# Side-chain replacements in a nanobody against an ABC transporter substrate-binding protein

The site on this Spirochaetota ABC transporter substrate-binding protein posed a problem of mixed chemistry. Its helices displayed aromatic and aliphatic side chains among acidic and basic ones, so a binder had to cover greasy surface without stranding charged groups away from water or a partner.

Target sequence: MAVDKHINYFELEKACQKPGCPLCRIIRDRSWRYLDNMLFEHVSDRGFRALHRQAGGFCPEHSAKLVNFRDGLAVAILGRDILEDRIRHFKSRKPWRPRGTCPICLERKRIEQEYLSFLLEVGEERPDDRALIQWFTASEGLCAPHYGMLLELKKRPPRWLVQFQEDKFSRLMERVNRFIELSAYGRQQEFAALPEADKLVWKELARTLRGSGDAEKEE

Starting nanobody (VHH): DVQLVESGGGLVQAGGSLRLSCAASGFTSNYYIAYWGRQAPGKGREWVSGIEVETGDIAYASSVKGRFTISRDNAKNTLYLQMNNLKPEDTALYYCARTTDYFLRYKTYWGQGTQVTVSS

Computed backbone of the complex, before any changes:
């Protein structure tokens, strides 16, 4: 199948130039972009409103994200749908059981599948794929959750990706062990001599284990 | 009724330059990524360059970086590709595309393309 993957190359190059897992960044940027453009036009879309209503609203993470955009009218329009449904449901005195999934969570899952499957097809034989490998291996690589998802796919990952990710995690462990060792009492001069990135390795470790998530818009 | 129309292709000698245009019409205003692709005879499609309209972020394929420049005129709703130092390998049908949000997913629209032929 000859699939046009123009957007995947564009978004990966962009994301790999910034800190953190490139896939987490793509997910965050798409989620923030959609919410940032969700003015009256998007909240008037009947298809979107139906999905949101079926889900019983956004999940707690994405609800908090929407409120942080400070678009009170969008919050009110979407929230009114949910409140109306909740008021009707309270009369039933049954547990609240929406039938859908948060629409933004659904999009996150689609993006994860799209990009992890795309990475499985990246080899060393095409010039654009070789360039992508350069961008990717200069980045922090996949976070642990996304690498775990990659390994759960049916197709075996390419050797360059497995070797890069395993080397990256192993080196991170070494840097974390060094940070812990040099944080001991009496080793302040050795700690001060660490590269600045290694003094802050605990931040990199945290985002590697958790993923960046899509809750916070970058400046 | 959306439409993307490319123009500016033609025959040019190696080392020469061309500027392609892509006029967009019928699109409603929102976020999109605009980009150029190309397809050489008997080859698959190749991504060339893209621009994210809201941020102005730009990316290039390695084969054209330093030689091609993507730009946009918001008032004319037109995407440009300035192609300098053209090589015979750049011979292809060049098409523009626009990817935009549609119901929580991307949807991509394509132009018909304009032919660029670089002679040695």
């Amino acid at each position: 199948m000859a699939v046009d993957k123009h957007i995947n190359y564009f978004e990966l190059e962009k994301a790999c130039q910034k800190p953190g897992c490139p896939l987490c960044r793509i997910i965050r940027d798409r989620s923030w972009r959609y919410l940032d453009n969700m003015l009256f036009e998007h909240v008037s879309d009947r298809g979107f409103r139906a999905l949101h209503r079926q889900a019983g609203g956004f999940c707690p993470e994405h609800s908090a994200k929407l409120v942080n955009f400070r678009d009170g009218l969008a919050v009110a329009i979407l929230g009114r749908d949910i409140l109306e449904d909740r008021i009707r449901h309270f009369k039933s005195r049954k547990p609240w059981r929406p039938r859908g999934t948060c629409p933004i969570c659904l999009e996150r899952k689609r993006i994860e599948q799209e990009y992890l499957s795309f990475l499985l097809e990246v080899g060393e034989e095409r010039p654009d794929d070789r360039a992508l490998i350069q961008w990717f291996t200069a980045s922090e690589g996949l976070c642990a959750p996304h690498y775990g998802m990659l390994l759960e796919l049916k197709k075996r990952p390419p050797r360059w990706l497995v070797q890069f990710q395993e080397d990256k995690f192993s080196r991170l462990m070494e840097r974390v062990n060094r940070f812990i060792e040099l944080s001991a009492y009496g080793r302040q001069q050795e700690f001060a001599a660490l590269p600045e990135a290694d003094k802050l390795v605990w931040k990199e470790l945290a985002r590697t284990l958790r993923g960046s998530g899509d809750a916070e818009k970058e400046e | 009724d959306v439409q993307l129309v490319e123009s500016g292709g033609g025959l040019v000698q190696a080392g020469g330059s061309l500027r392609l245009s892509c006029a967009a019409s019928g699109f409603t205003s929102n976020y999109y990524i605009a980009y150029w692709g190309r397809q050489a005879p008997g080859k698959g499609r190749e991504w060339v360059s893209g621009i994210e309209v809201e941020t102005g972020d730009i990316a290039y394929a390695s084969s054209v970086k330093g030689r091609f420049t993507i730009s946009r005129d918001n008032a004319k709703n037109t995407l440009y590709l300035q192609m300098n130092n053209l090589k015979p390998e750049d011979t292809a049908l060049y098409y523009c595309a626009r990817t935009t949000d549609y119901f929580l997913r991307y949807k991509t629209y394509w132009g018909q393309g304009t032919q660029v032929t670089v002679s040695s």

All structures and effects on binding were computed, and none was measured. Residues are numbered sequentially along each chain, not by an antibody scheme.

## Mutant 1: E52D

In the binder's CDR2, E52 lay against target F10 and formed salt bridges with target K14 and R33. E52D appeared to impair predicted binding, and the starting sequence remained the working design. The mutant could not be placed reliably on the target. Aspartate keeps the charge but holds it closer to the backbone, which may have been a poor fit beside the ring of F10.

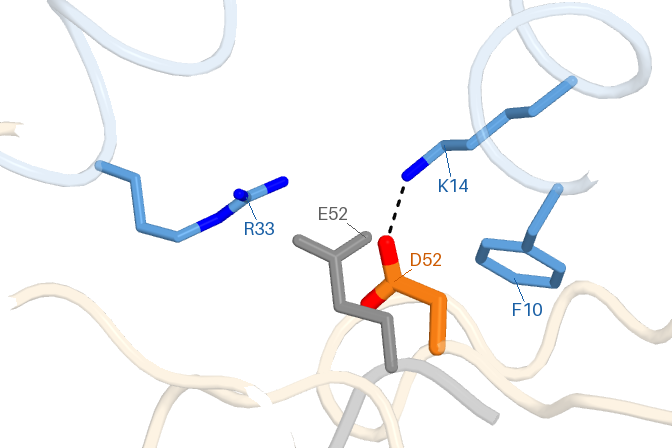
E52D with target F10, K14 and R33, showing the old side chain in gray, the new one in orange and target residues in blue. Dashes in these pictures mark polar contacts in a single prediction; the discussion ignores those that don't recur across predictions.

## Mutant 2: I58T

I58, also in CDR2, only grazed target F10. With I58T introduced, the predicted affinity rose, and the replacement entered the working design. Threonine made equally little contact, but neighbouring interactions changed. Binder Y32 gained a hydrogen bond to target E11 and rested against E11 and R33, while binder Y31 and E52 let go of R33. The benefit was therefore probably indirect.

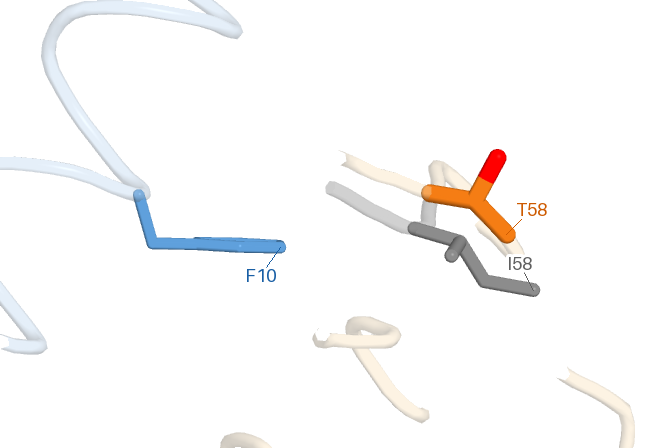
I58T with target F10.

## Mutant 3: L104V

L104 in CDR3 nestled against target R30, Y34 and E107. L104V probably left the binder holding on far less tightly, according to the prediction, and was discarded. No dependable bound arrangement emerged. Valine is shorter and branches next to the backbone, so it may have failed to reach the tyrosine ring and the hydrocarbon stems of the two charged residues.

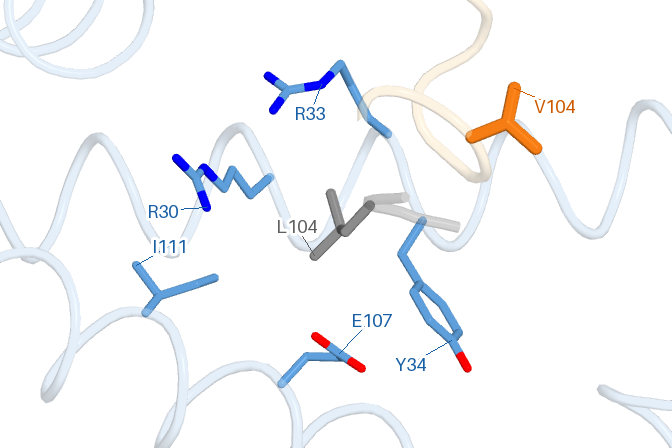
L104V overlaid on the earlier design's pose, with target R30, R33, Y34, E107 and I111.

## Mutant 4: Y32R

Y32 in CDR1 leaned on target E11 and R33 and hydrogen-bonded to both. Y32R appeared to impair predicted binding severely, so tyrosine stayed. The mutant's position on the target was uncertain. Although arginine could in principle pair with E11, it would also bring positive charge next to R33, a plausible source of repulsion.

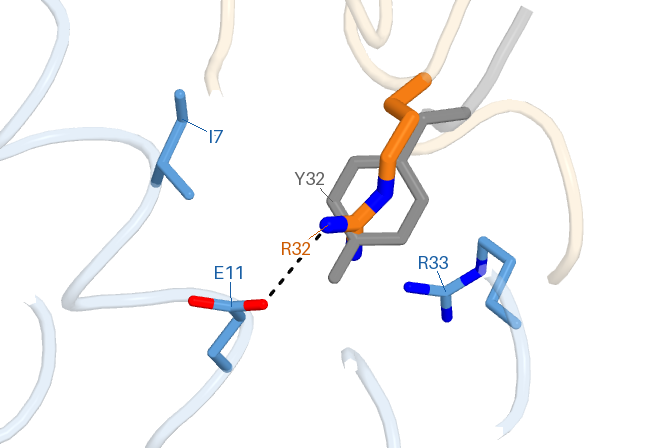
Y32R with target I7, E11 and R33.

## Mutant 5: F103N

F103 in CDR3 contacted target Y34, N37, M38, D45 and F48, and its backbone hydrogen-bonded to N37. With F103N introduced, the computed affinity fell sharply, and the working design was unchanged. The complex could not be modelled with confidence. A small polar amide was presumably a poor substitute for a phenyl ring among aromatic and methionine side chains.

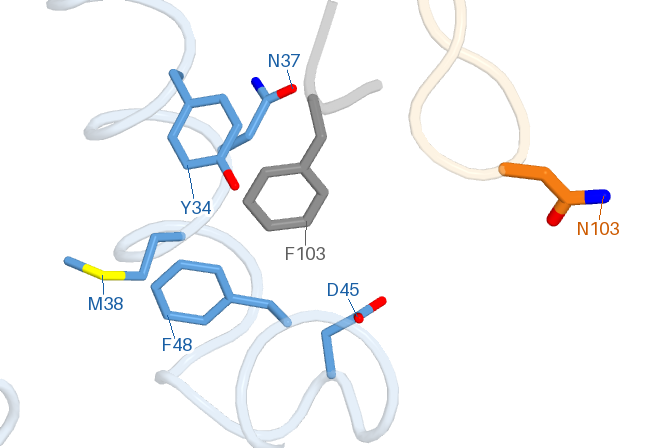
F103N overlaid on the earlier design's pose, with target Y34, N37, M38, D45 and F48.

## Mutant 6: Y35T

Y35 in CDR1 rested on target H6. Y35T probably left the binder more tightly bound in the prediction, and it joined I58T in the working design. Threonine still touched H6, which now also met binder T108, and binder F103 gained contact with target H42. A close approach between the positive charges of binder R105 and target R110 disappeared. The smaller side chain may have let the surrounding surfaces settle together.

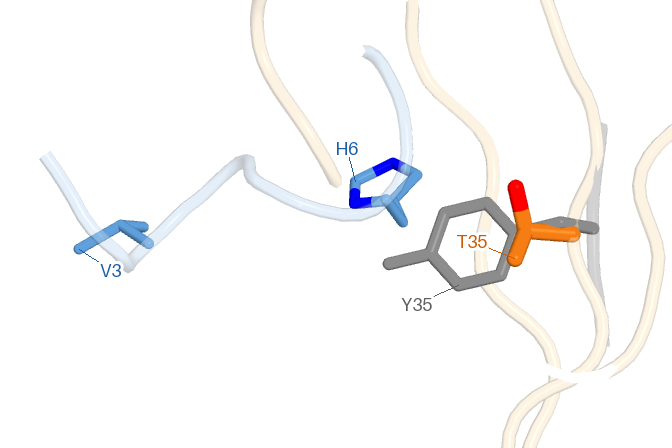
Y35T with target V3 and H6.

## Mutant 7: Y32N

Binder Y32 now hydrogen-bonded to target E11 and lay against E11 and R33. Y32N appeared to weaken predicted binding greatly and was set aside. Asparagine found no lasting contact. Binder Y106 gained a hydrogen bond to E11, but binder K65 lost its salt bridge to target E13, and binder F103 left target F48. Asparagine was probably too short to put its polar group where the tyrosine hydroxyl had been.

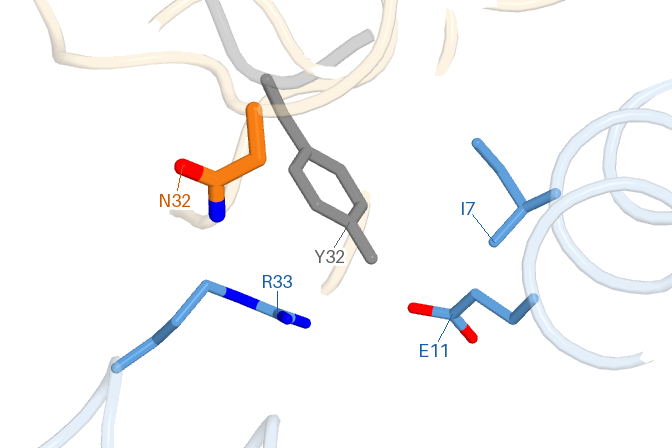
Y32N with target I7, E11 and R33.

## Mutant 8: Y32F

Y32F removed only the hydroxyl from the binder tyrosine that touched target E11 and R33. With it introduced, the predicted affinity fell steeply, and Y32 was retained. No trustworthy placement was found. Because the ring alone was insufficient, the hydroxyl and its hydrogen bond to E11 were likely important.

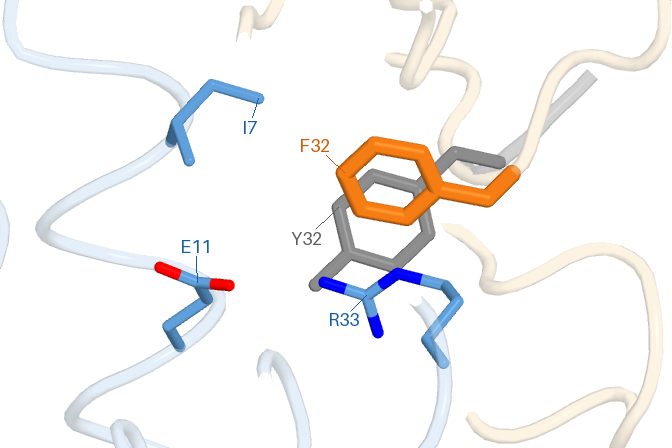
Y32F with target I7, E11 and R33.

## Mutant 9: D101T

D101 in CDR3 formed a salt bridge with target R33 and a hydrogen bond with target N37. D101T probably left the binder much less tightly bound, as computed, and was not kept. Threonine preserved the hydrogen bond but not the salt bridge, and binder Y106 lost contact with target I7. Binder E52 paired with R33 instead, yet the outcome suggested that the negative charge was needed at position 101 itself.

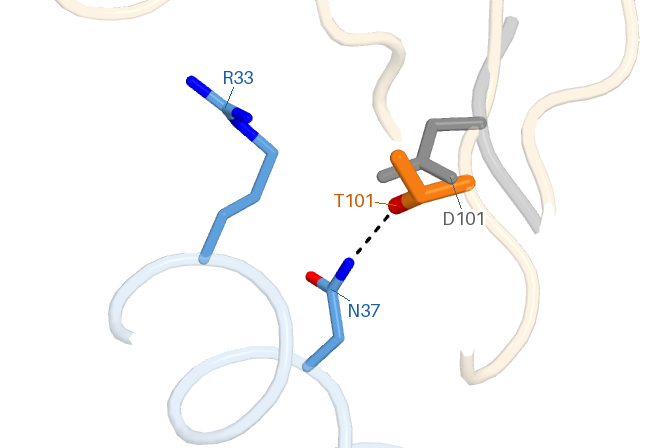
D101T with target R33 and N37.

## Mutant 10: E52D

E52D was repeated in the working design carrying I58T and Y35T, where binder E52 touched target F10 and paired with target K14. It appeared to impair predicted binding badly, and glutamate stayed. Aspartate kept both contacts and added a salt bridge to target R33, but binder Y32 lost its contact with R33 and its hydrogen bond to target E11. The repositioned carboxylate may have disturbed interactions worth more than the added ion pair.

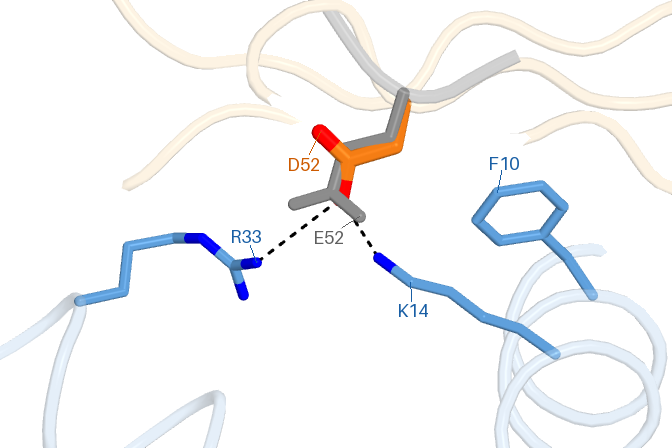
E52D with target F10, K14 and R33.

## Mutant 11: Y31Q

Y31 in CDR1 had no persistent contact with the target in the working design. With Y31Q introduced, the modelled affinity rose, and the replacement was carried forward. Glutamine made no stable contact either. Elsewhere, binder I33 met target I7, and binder R105 paired with target E107 while also nearing target R110. These indirect changes did not clearly explain the gain.

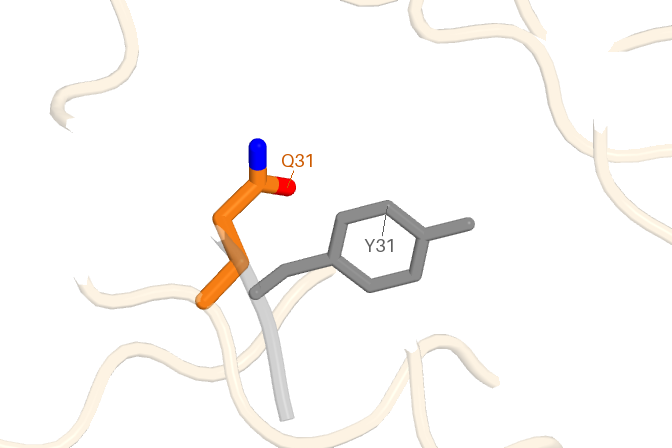
Y31Q, with no target residue near enough to be drawn.

## Mutant 12: R105E

R105 in CDR3 formed a salt bridge with target E107 and lay near the like-charged target R110. R105E probably left the binder far less tightly bound in the model and was dropped. Glutamate engaged neither residue steadily. Binder K65 also lost its salt bridge to target E13, and binder F103 parted from target H42. Repulsion from E107 may have outweighed any attraction to R110.

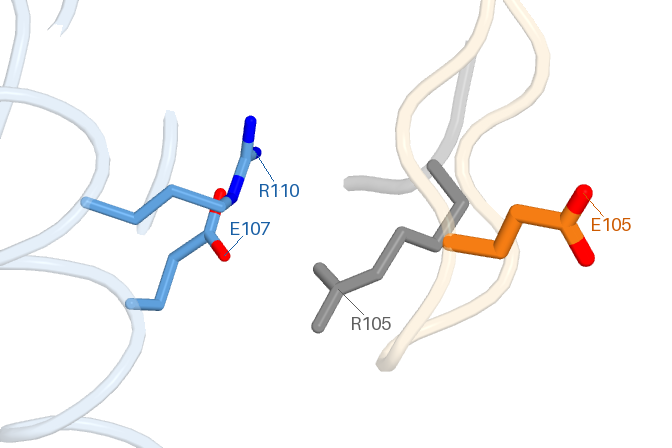
R105E with target E107 and R110.

## Mutant 13: Y32G

Binder Y32 at this stage hydrogen-bonded to target E11 and R33 and rested against R33. Y32G appeared to impair computed binding heavily and was not adopted. Glycine made no lasting contact, and the binder shifted on the target. Binder Q31 and T35 gained hydrogen bonds, but binder F103 lost target M38 and H42. The tyrosine had likely helped set the orientation of the whole nanobody.

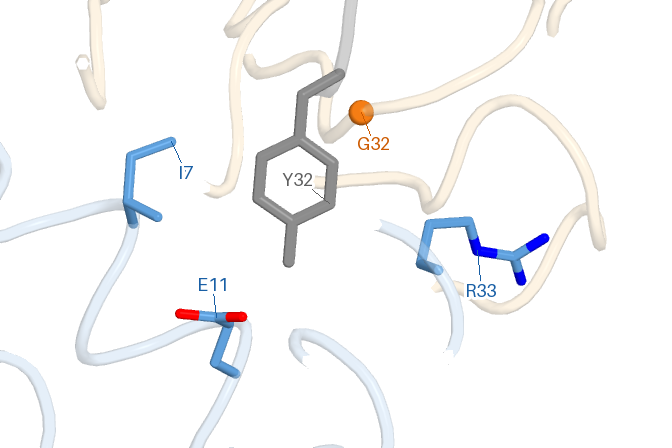
Y32G with target I7, E11 and R33.

## Mutant 14: E52L

Binder E52 still lay on target F10 and paired with target K14. With E52L introduced, the predicted affinity held roughly steady, and the working design kept glutamate. Leucine maintained contact with F10. K14 lost its salt bridges to binder positions 52 and 57 but gained a hydrogen bond to the backbone of binder T58. The charge at 52 thus seemed dispensable, perhaps because nonpolar contact and new hydrogen bonding compensated.

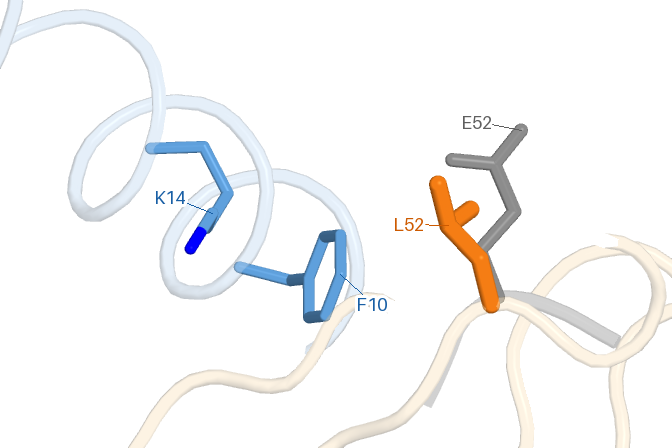
E52L with target F10 and K14.

## Mutant 15: R105T

R105T put a small neutral residue in place of the binder arginine near target E107 and R110. It probably left the binder about as tightly bound, by the prediction, and was not carried forward. Threonine had no consistent target contact. Losing an attraction and a repulsion together may have cost little overall, which suggested that the trouble with glutamate here had been its negative charge.

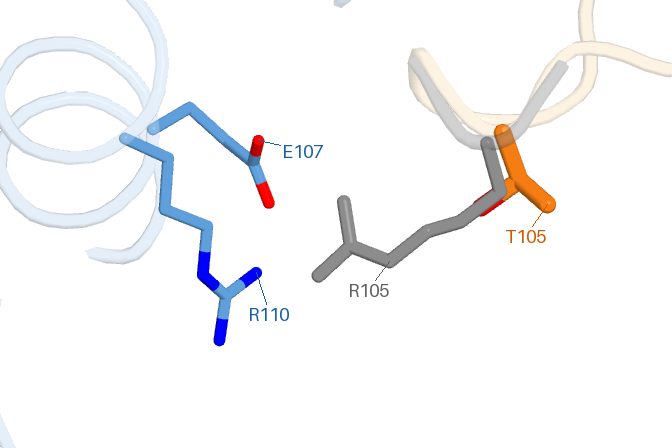
R105T with target E107 and R110.

## The final design and what the target favored

The best design overall was mutant 11, which combined Y31Q, Y35T and I58T. Its predicted binding was far better than that of the starting nanobody, and its interface was modelled with confidence.

Final sequence: DVQLVESGGGLVQAGGSLRLSCAASGFTSNQYIATWGRQAPGKGREWVSGIEVETGDTAYASSVKGRFTISRDNAKNTLYLQMNNLKPEDTALYYCARTTDYFLRYKTYWGQGTQVTVSS

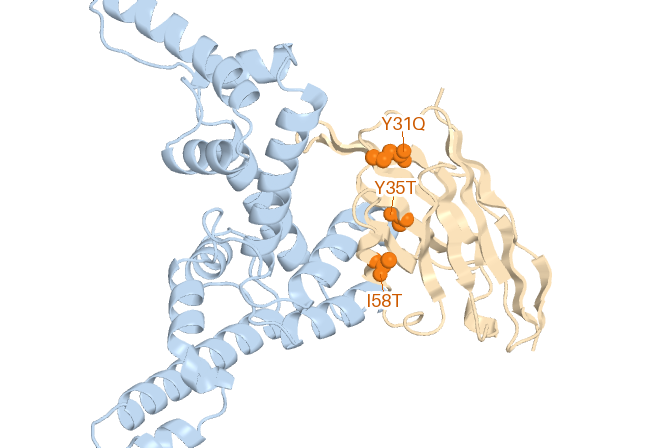
The whole final complex, with the target in pale blue, the binder in pale orange and side chains that differ from the start as orange spheres.

The predictions favored large hydrophobic side chains in CDR3: phenylalanine at 103 against target Y34, M38 and F48, and leucine at 104 against target R30, Y34 and E107. They also favored precise polar partners around target R33, namely aspartate at binder position 101 and tyrosine at 32, whose hydroxyl reached target E11. Binder W47 and Y106 made broad contacts too, but were never varied.

Threonine was preferred at binder positions 35 and 58 and glutamine at 31, apparently through effects on other contacts. Position 52 accepted glutamate or leucine, and 105 accepted arginine or threonine, so not every salt bridge mattered. The predictions argued against aspartate at 52, glutamate at 105, removing the charge at 101, shrinking 103 or 104, and every substitute tried for Y32.